Scientist: The surface to cover is a largely hydrophobic patch of helices and loops on a DUF2505 domain-containing protein from Actinopolyspora. The minibinder has 65 residues.

Target sequence: MHNGNLRRMTRRIEHHSMSRRPAARIHAALTDADCLRERLGAAKDGTAEVVSHTVTEHETRFQLRQRLPEGELPTVIRGVLGGAPLLERSESWRVREEGHFVGEVAATLRRVPSTITGSLWLRDLTPAERSVPEGASEEERPRISEFALRGEVAVHLPFLSERAEELLAGQLELVIEREREIIADWLRRGG

Starting binder: MKALDELIKYYKEYDNEENEQIGSAVYLAILIYSHDELKIDDEEYLEIVKKSIEIIKEEQKKKKK

This is the structural model for those sequences.
């Protein structure tokens, strides 16, 4: 009889979206150092930053420090804790082929023993996948690319791990949504 | 005697290099308490946090041997 006690399931994060932009344009925004700085925000305290950014022939890698959202956190708590949790994030993107990109993300919270991992992919849709319904308005232009993320969150503490993972997963989903909005705006402005 | 006041006291006591692991647990406990609508009362929540601290102390004792 082996130990049949599986670790409790980690919290999963999934995101899927489509875009009217080619995958290459989105990939360029995702890996652009200036766009990364916009996604980190205009924090005046200097804790949010692009720690490293490296481009090779087929790969872009970067490391970030970023604050998680805390819009509902009371001011007194912010003062005691010193701000929102600080996420240390490492991300890479590779070109699989023209119009097809794959990425990996790993992150942890500073001061919290945690493991956050994710896989990302971004590709152009085939012509058949880009169909627009008959009678579609001009505002219903076809989506020509897709982006997907699949990730997991684990917090390594004796108690409260499940609640912590749930909280963290929710915060990470907000980050994903916000970054997607910033990238869309970046591309609209000429990116 | 709200749970938050007690959690802040624990955080101030353990937010140092000698107690990094305990400080992390209390930090996270404050974050959960502030963001989540827990279905347990404050006294029960504080007991969970106290037990977490005791467990971490016990582990530190074993590693020093």
């Amino acid at each position: 009889m082996h130990n049949g006690n599986l670790r409790r399931m980690t919290r999963r994060i999934e995101h899927h979206s489509m875009s009217r932009r080619p995958a290459a344009r989105i990939h360029a925004a995702l890996t652009d150092a200036d766009c990364l700085r916009e996604r980190l925000g205009a924090a005046k305290d200097g804790t949010a930053e692009v720690v490293s950014h490296t481009v090779t022939e087929h790969e872009t890698r970067f490391q970030l420090r970023q604050r998680l959202p805390e819009g509902e956190l009371p001011t007194v708590i912010r003062g005691v804790l010193g701000g929102a949790p600080l996420l240390e994030r490492s991300e890479s993107w590779r070109v699989r082929e023209e119009g097809h990109f794959v990425g990996e993300v790993a992150a942890t919270l500073r001061r919290v023993p945690s493991t956050i991992t994710g896989s990302l992919w971004l590709r152009d849709l085939t012509p058949a996948e880009r169909s627009v319904p008959e009678g579609a308005s001009e505002e219903e232009r076809p989506r020509i690319s897709e982006f997907a993320l699949r990730g997991e969150v684990a917090v390594h503490l004796p108690f409260l791990s499940e609640r912590a993972e749930e909280l963290l997963a929710g915060q990470l989903e907000l980050v994903i949504e916000r970054e997607r909005e910033i990238i869309a705006d970046w591309l609209r402005r000429g990116g | 005697m709200k749970a938050l006041d007690e959690l802040i006291k624990y955080y101030k006591e353990y937010d140092n290099e000698e107690n990094e692991q305990i400080g992390s647990a209390v930090y996270l406990a404050i974050l959960i308490y502030s963001h989540d609508e827990l279905k347990i009362d404050d006294e029960e929540y504080l007991e969970i946090v106290k037990k977490s601290i005791e467990i971490i102390k016990e582990e530190q004792k074993k590693k020093k041997k």

Colleague: The structures and outcomes here are all computed, not measured, so real binding may differ. Each mutant is compared with the template, meaning the best design so far.

Scientist: In binder helix 2, Ala25 grazes target Leu157, and Ile30 rests on target Ile77 and Leu81. Rate A25D with I30V: helps, hurts, or neutral?

Colleague: Hurts badly, by prediction. The mutant has no reliable pose. Burying a charge beside a leucine could be costly, but this pair alone cannot show which edit is responsible.

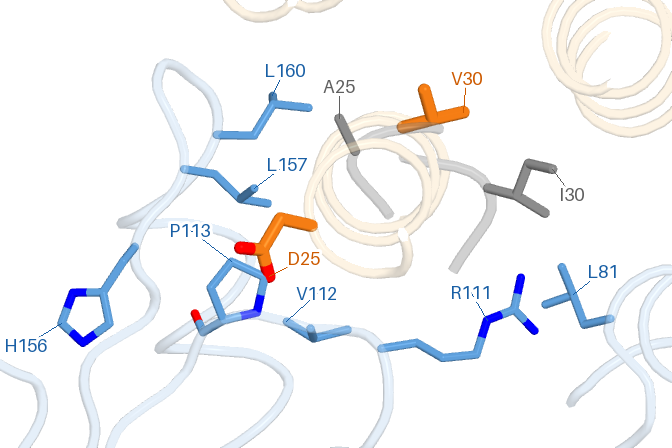
A25D and I30V laid onto the template's pose, with old side chains gray, new ones orange, and target residues including Leu81 and Leu157 blue. These views use one predicted model apiece and draw its polar contacts as dashes; the discussion ignores those that don't recur across predictions.

Scientist: Does A25P, at that same spot beside target Leu157, improve on the template?

Colleague: No, predicted binding declines, again without a dependable pose. Proline lacks the backbone hydrogen a helix needs, so it may distort helix 2.

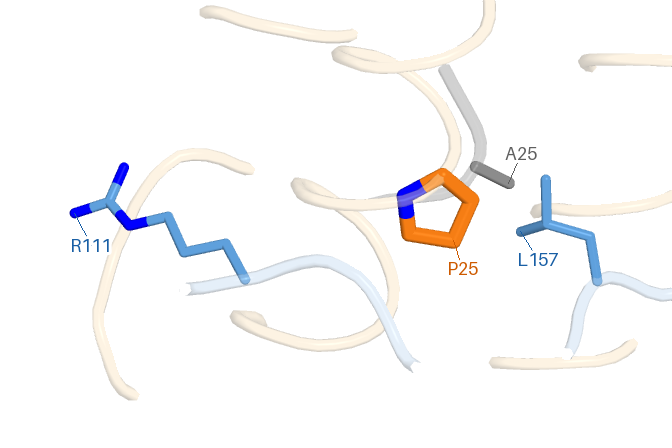
A25P with target Arg111 and Leu157.

Scientist: Binder Ala29 brushes target Leu160, while Lys51, in binder helix 3, lies against target Phe159. Does A29G with K51R improve affinity?

Colleague: No, predicted affinity is steady. Both new residues keep those contacts, so the interface seems little disturbed.

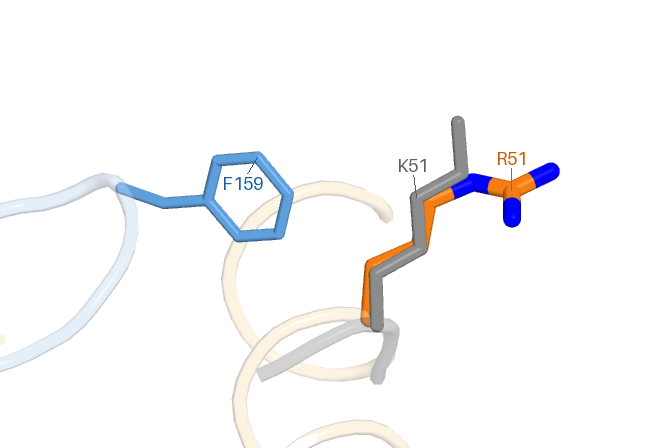
K51R with target Phe159.

Scientist: Can I order I30V alone without losing binding? It shortens the side chain on target Ile77 and Leu81.

Colleague: Yes, binding is expected to hold. Valine still reaches both, which points to A25D as the likely problem in the earlier pair.

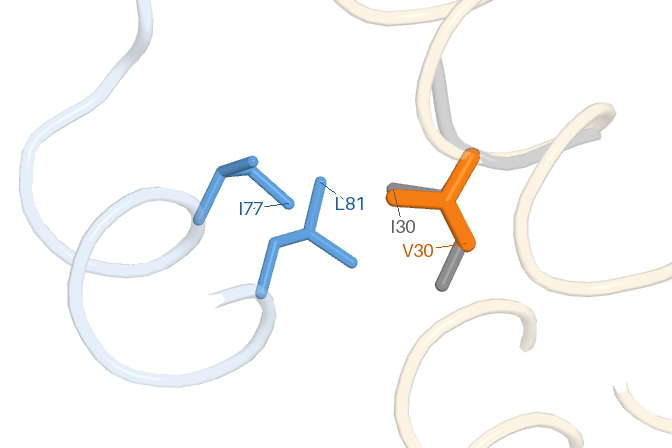
I30V with target Ile77 and Leu81.

Scientist: Ile32, in binder helix 2, meets target Leu160, Arg163 and Ala164. How does I32V rate?

Colleague: Neutral in the prediction. Valine keeps only target Ala164, suggesting that isoleucine's extra reach adds little.

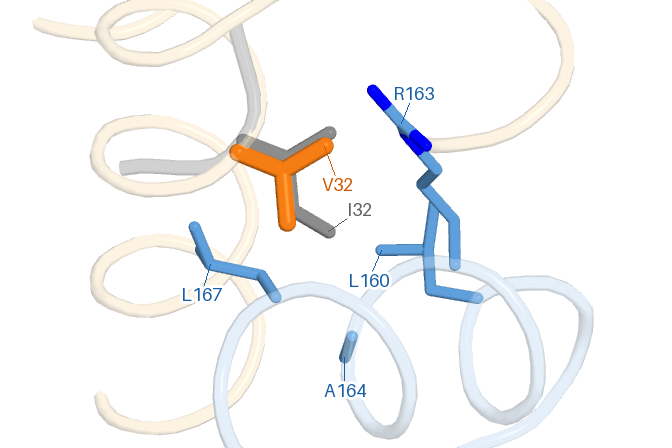
I32V with target Leu160, Arg163, Ala164 and Leu167.

Scientist: Back to the binder lysine on target Phe159. Does K51R by itself bind better than the template?

Colleague: No, modelled binding is on a par. Arginine also lies against the ring, probably because both side chains offer a long hydrocarbon stem.

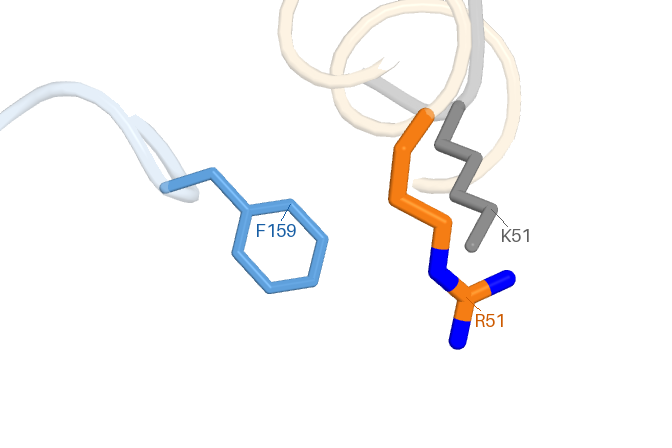
K51R beside target Phe159.

Scientist: Tyr11, in binder helix 1, touches target Val80, Leu81 and Arg111, and hydrogen bonds to that arginine. Does Y11A raise affinity?

Colleague: No, computed affinity is about the same. Alanine makes no lasting target contact, so the contacts don't explain why losing the ring costs so little.

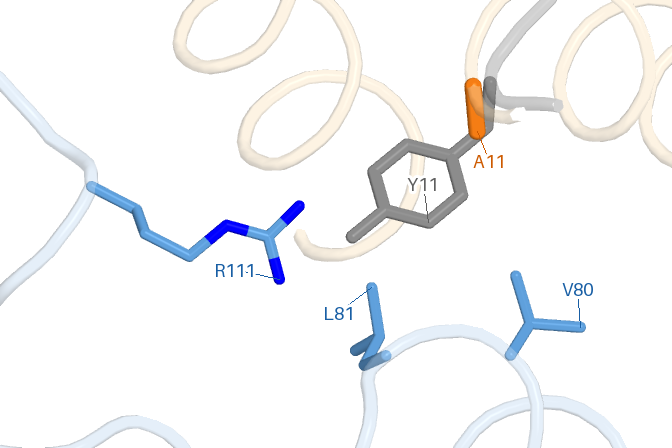
Y11A with target Val80, Leu81 and Arg111.

Scientist: Tyr45, in binder helix 3, only just reaches target Leu160. Can I order Y45F without losing binding?

Colleague: Yes, binding is predicted to improve, and Y45F enters the template. The phenylalanine has no persistent target contact. Dropping the hydroxyl might suit the binder's own packing, but that is a guess.

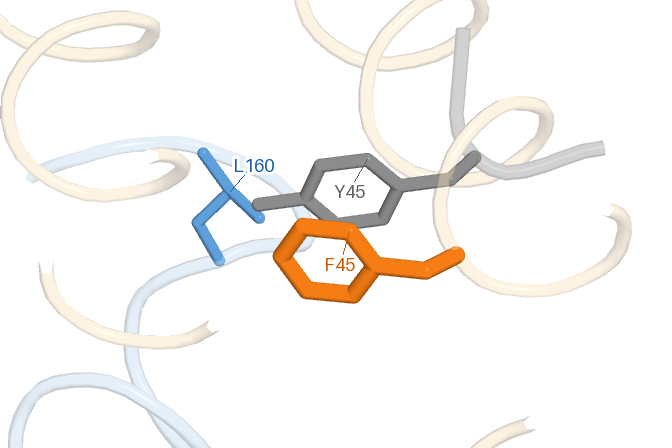
Y45F with target Leu160.

Scientist: Gln21, in binder helix 2, skims target Leu157. Does Q21R help, hurt, or neither?

Colleague: It helps predicted binding and is carried forward. Arginine hydrogen bonds to the backbone of target His156. Its length probably brings a donor within reach of that loop, anchoring the edge of the interface.

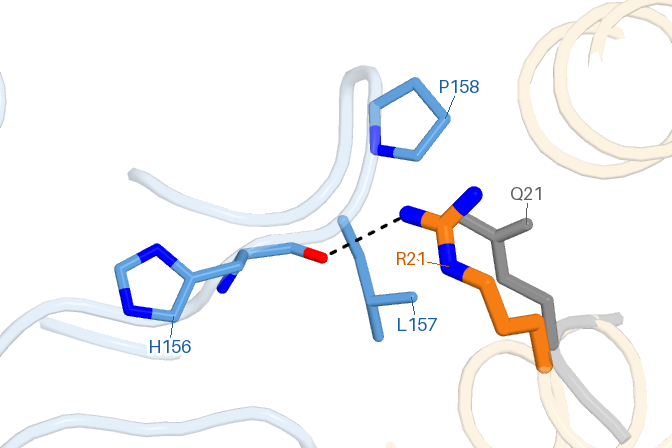
Q21R with target His156, Leu157 and Pro158.

Scientist: Binder Tyr11 still touches target Val80, Leu81 and Arg111, with its hydrogen bond. Leu28, in binder helix 2, sits on target Val112 and Ala164. Does Y11F with L28V improve on the template?

Colleague: Yes, predicted binding improves greatly, and both edits are kept. The phenylalanine holds target Val80 and Leu81 but gives up Arg111. The valine keeps target Val112 and trades Ala164 for Leu157. Elsewhere, binder Ser52 loses its packing against target Pro158. A smaller side chain may seat helix 2 better, and a plain ring may suit its nonpolar neighbours, but neither edit can be credited separately.

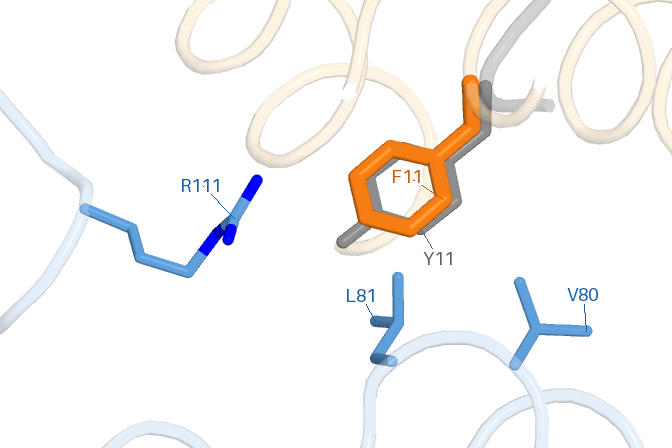
Y11F with target Val80, Leu81 and Arg111.

Scientist: Ile56, in binder helix 3, leans on target Pro158. Is affinity higher with I56L?

Colleague: No, it is predicted to stay level. Leucine keeps that contact, and binder Ser52 regains its packing on the same proline. Either isomer seems to serve.

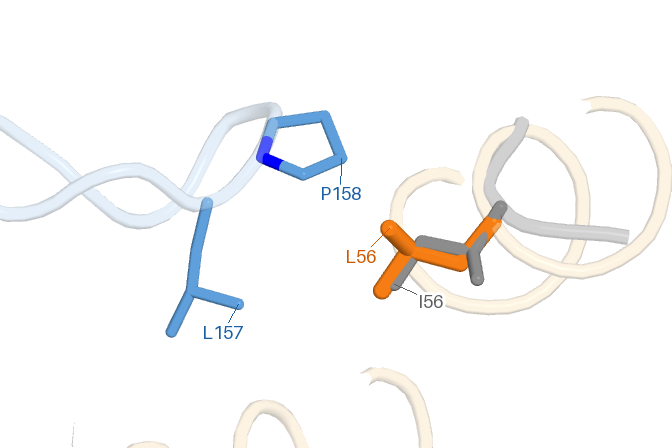
I56L with target Leu157 and Pro158.

Scientist: Leu4, in binder helix 1, covers target Ile77. Is L4Q safe to order?

Colleague: Yes, binding is expected to hold steady. Glutamine still meets target Ile77, and binder Ile8 now touches it too, perhaps offsetting the more polar side chain.

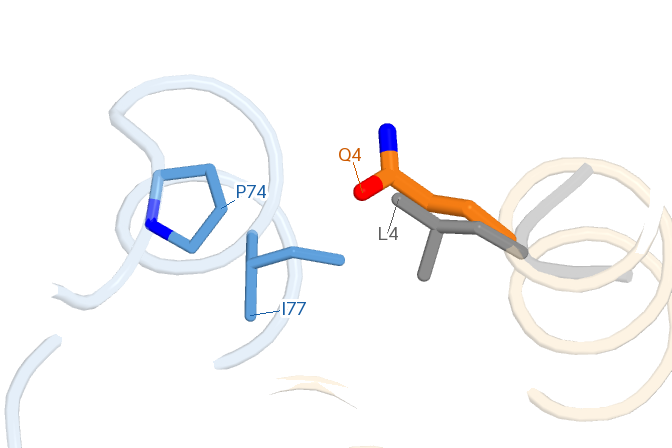
L4Q with target Pro74 and Ile77.

Scientist: Ser34, in binder helix 2, lightly touches target Leu73, Pro74 and Ile77. How would you rate S34M?

Colleague: Neutral, as modelled. Methionine settles against those residues, and binder Asp36 gains a salt bridge to target Arg163, but binder Ile30 loses target Ile77. The gains and the loss may cancel.

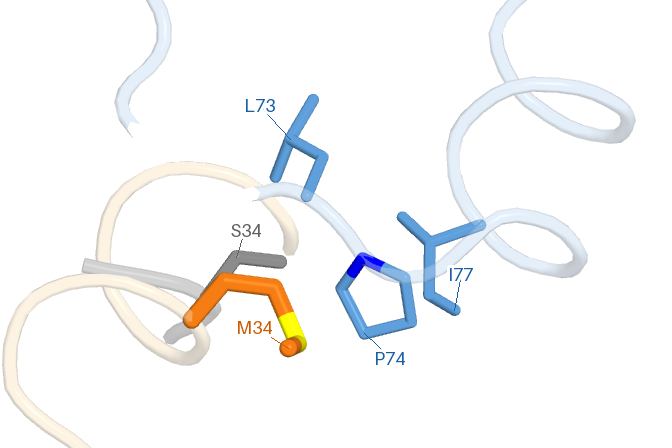
S34M with target Leu73, Pro74 and Ile77.

Scientist: Binder Val28 now sits against target Val112 and Leu157. Does the V28Y mutant bind better than the template?

Colleague: No, predicted binding falls sharply. Tyrosine instead reaches target Leu109, Ala164 and Leu167 and hydrogen bonds to target Gln171, and the pose shifts. Binder Glu20, Arg21 and Tyr27 pick up target Arg111, Pro113 and Ala84, respectively. But binder Arg21 and Ser24 lose their hydrogen bonds to the target backbone, and binder Tyr27 leaves target Arg111. The ring is probably too bulky for the original seating.

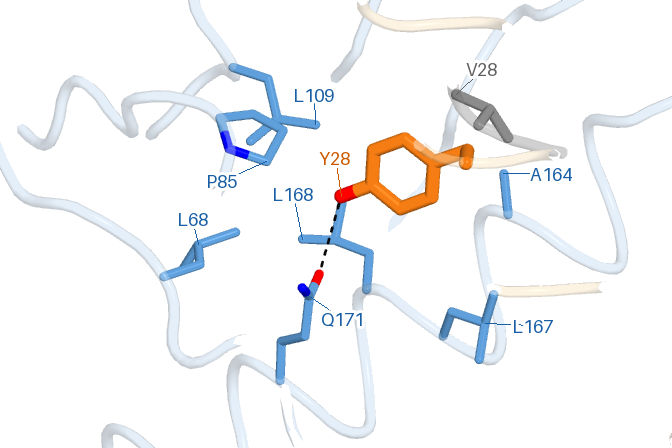
V28Y with target residues including Leu109, Ala164, Leu167 and Gln171.

Scientist: In binder helix 3, Ile48 rests on target Phe159, and Glu59 has no stable target contact. Does I48Y with E59S improve affinity?

Colleague: No, computed affinity drops steeply. Tyrosine only grazes target Phe159, and serine makes no lasting contact. Binder Leu38 gains target Arg163, but binder Arg21 loses its bond to target His156. I suspect the larger ring fits poorly, though the edits aren't separated.

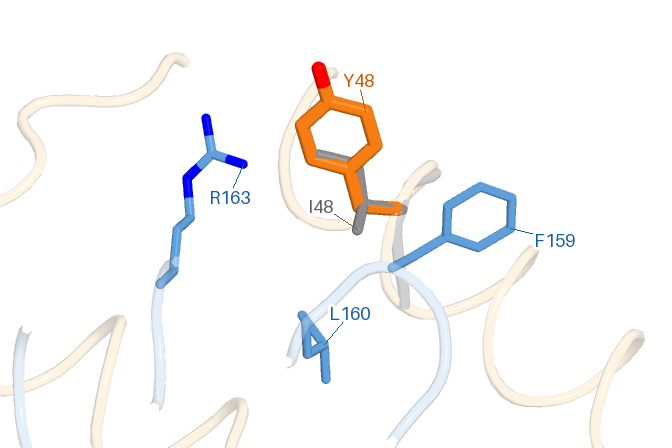
I48Y with target Phe159, Leu160 and Arg163.

Scientist: Ile8, in binder helix 1, contacts target Val80. Can I order I8V without worrying about binding?

Colleague: Yes, binding is predicted to hold. Valine keeps the contact, so the extra carbon appears dispensable.

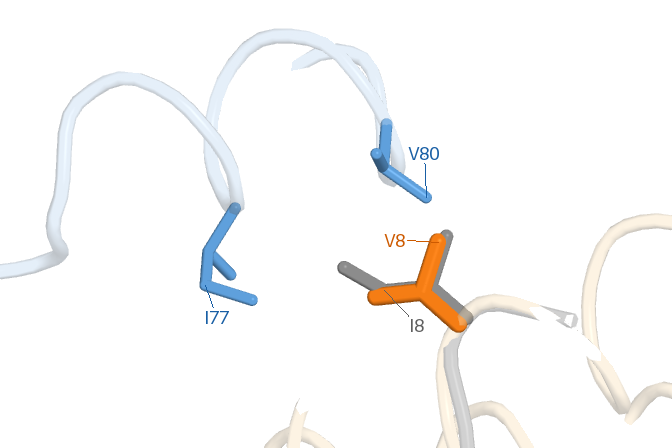
I8V with target Ile77 and Val80.

Scientist: Binder Ser34 brushes target Leu73, Pro74 and Ile77, while Asp42, in binder helix 3, has no regular target partner. Rate S34A with D42E.

Colleague: Neutral, by prediction. Alanine touches the same residues just as lightly, and glutamate finds no steady partner, so the target probably sees little difference.

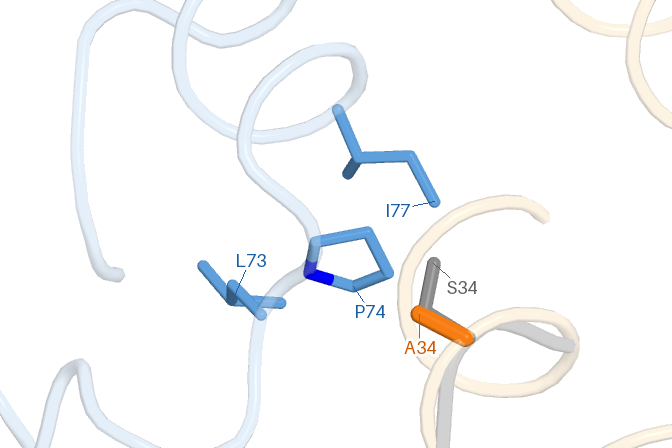
S34A with target Leu73, Pro74 and Ile77.

Scientist: Ser52, in binder helix 3, hydrogen bonds to the backbone of target Pro158 and lies against target Phe159 and Leu160. Binder Glu59 has no settled contact. Does S52A with E59H beat the template?

Colleague: No, modelled binding is comparable. Alanine simply rests on target Pro158, and histidine makes no stable contact. The serine's hydrogen bond appears not to be essential.

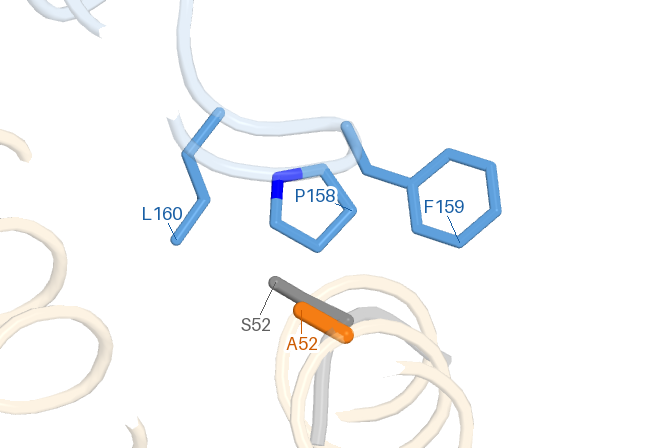
S52A with target Pro158, Phe159 and Leu160.

Scientist: Which design comes out best overall?

Colleague: The one carrying Y11F, Q21R, L28V and Y45F. It is predicted to bind far better than the start, with a confidently modelled interface.

Final binder: MKALDELIKYFKEYDNEENERIGSAVYVAILIYSHDELKIDDEEFLEIVKKSIEIIKEEQKKKKK

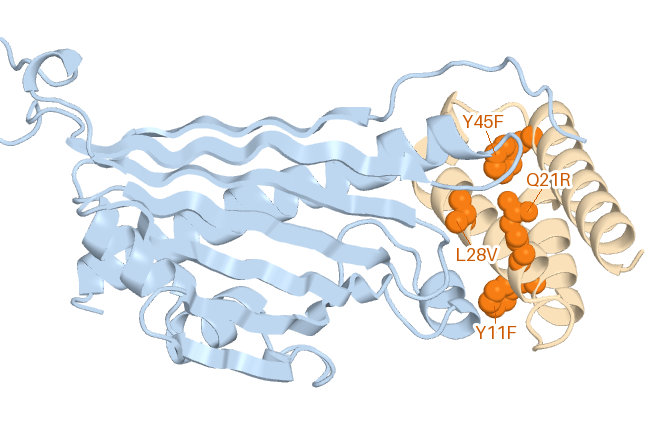
The whole final complex, with the target pale blue, the binder pale orange, and side chains that differ from the start as orange spheres.

Scientist: So what does this target want from a binder?

Colleague: The predictions favor a closely fitted hydrophobic face centred on binder helix 2. There, Ala25, Tyr27, Val28, Ile30 and Leu31 cover target Ile77, Leu81, Pro85, Val112 and Leu157, while binder Ile32 and His35 meet target Arg163, Ala164 and Leu167. Helix 1 adds Leu4, Ile8 and Phe11 along target Ile77, Val80 and Leu81. Helix 3 holds the target loop around Pro158 and Phe159 with binder Ile48, Lys51, Ser52, Ile55 and Ile56.

Around that face, the favored design has polar anchors: binder Arg21 and Ser24 bond to the backbone of target His156 and Arg111, and binder Asp15 forms a salt bridge with that arginine. The predictions also favor phenylalanine at binder position 45, and phenylalanine at 11 together with valine at 28. Conservative swaps at binder positions 8, 30, 32, 51 and 56 change little.

They argue against proline and probably aspartate at binder position 25, tyrosine at 28, and possibly tyrosine at 48. New contacts alone are no reason to keep an edit, especially when it displaces the anchors to the target's backbone.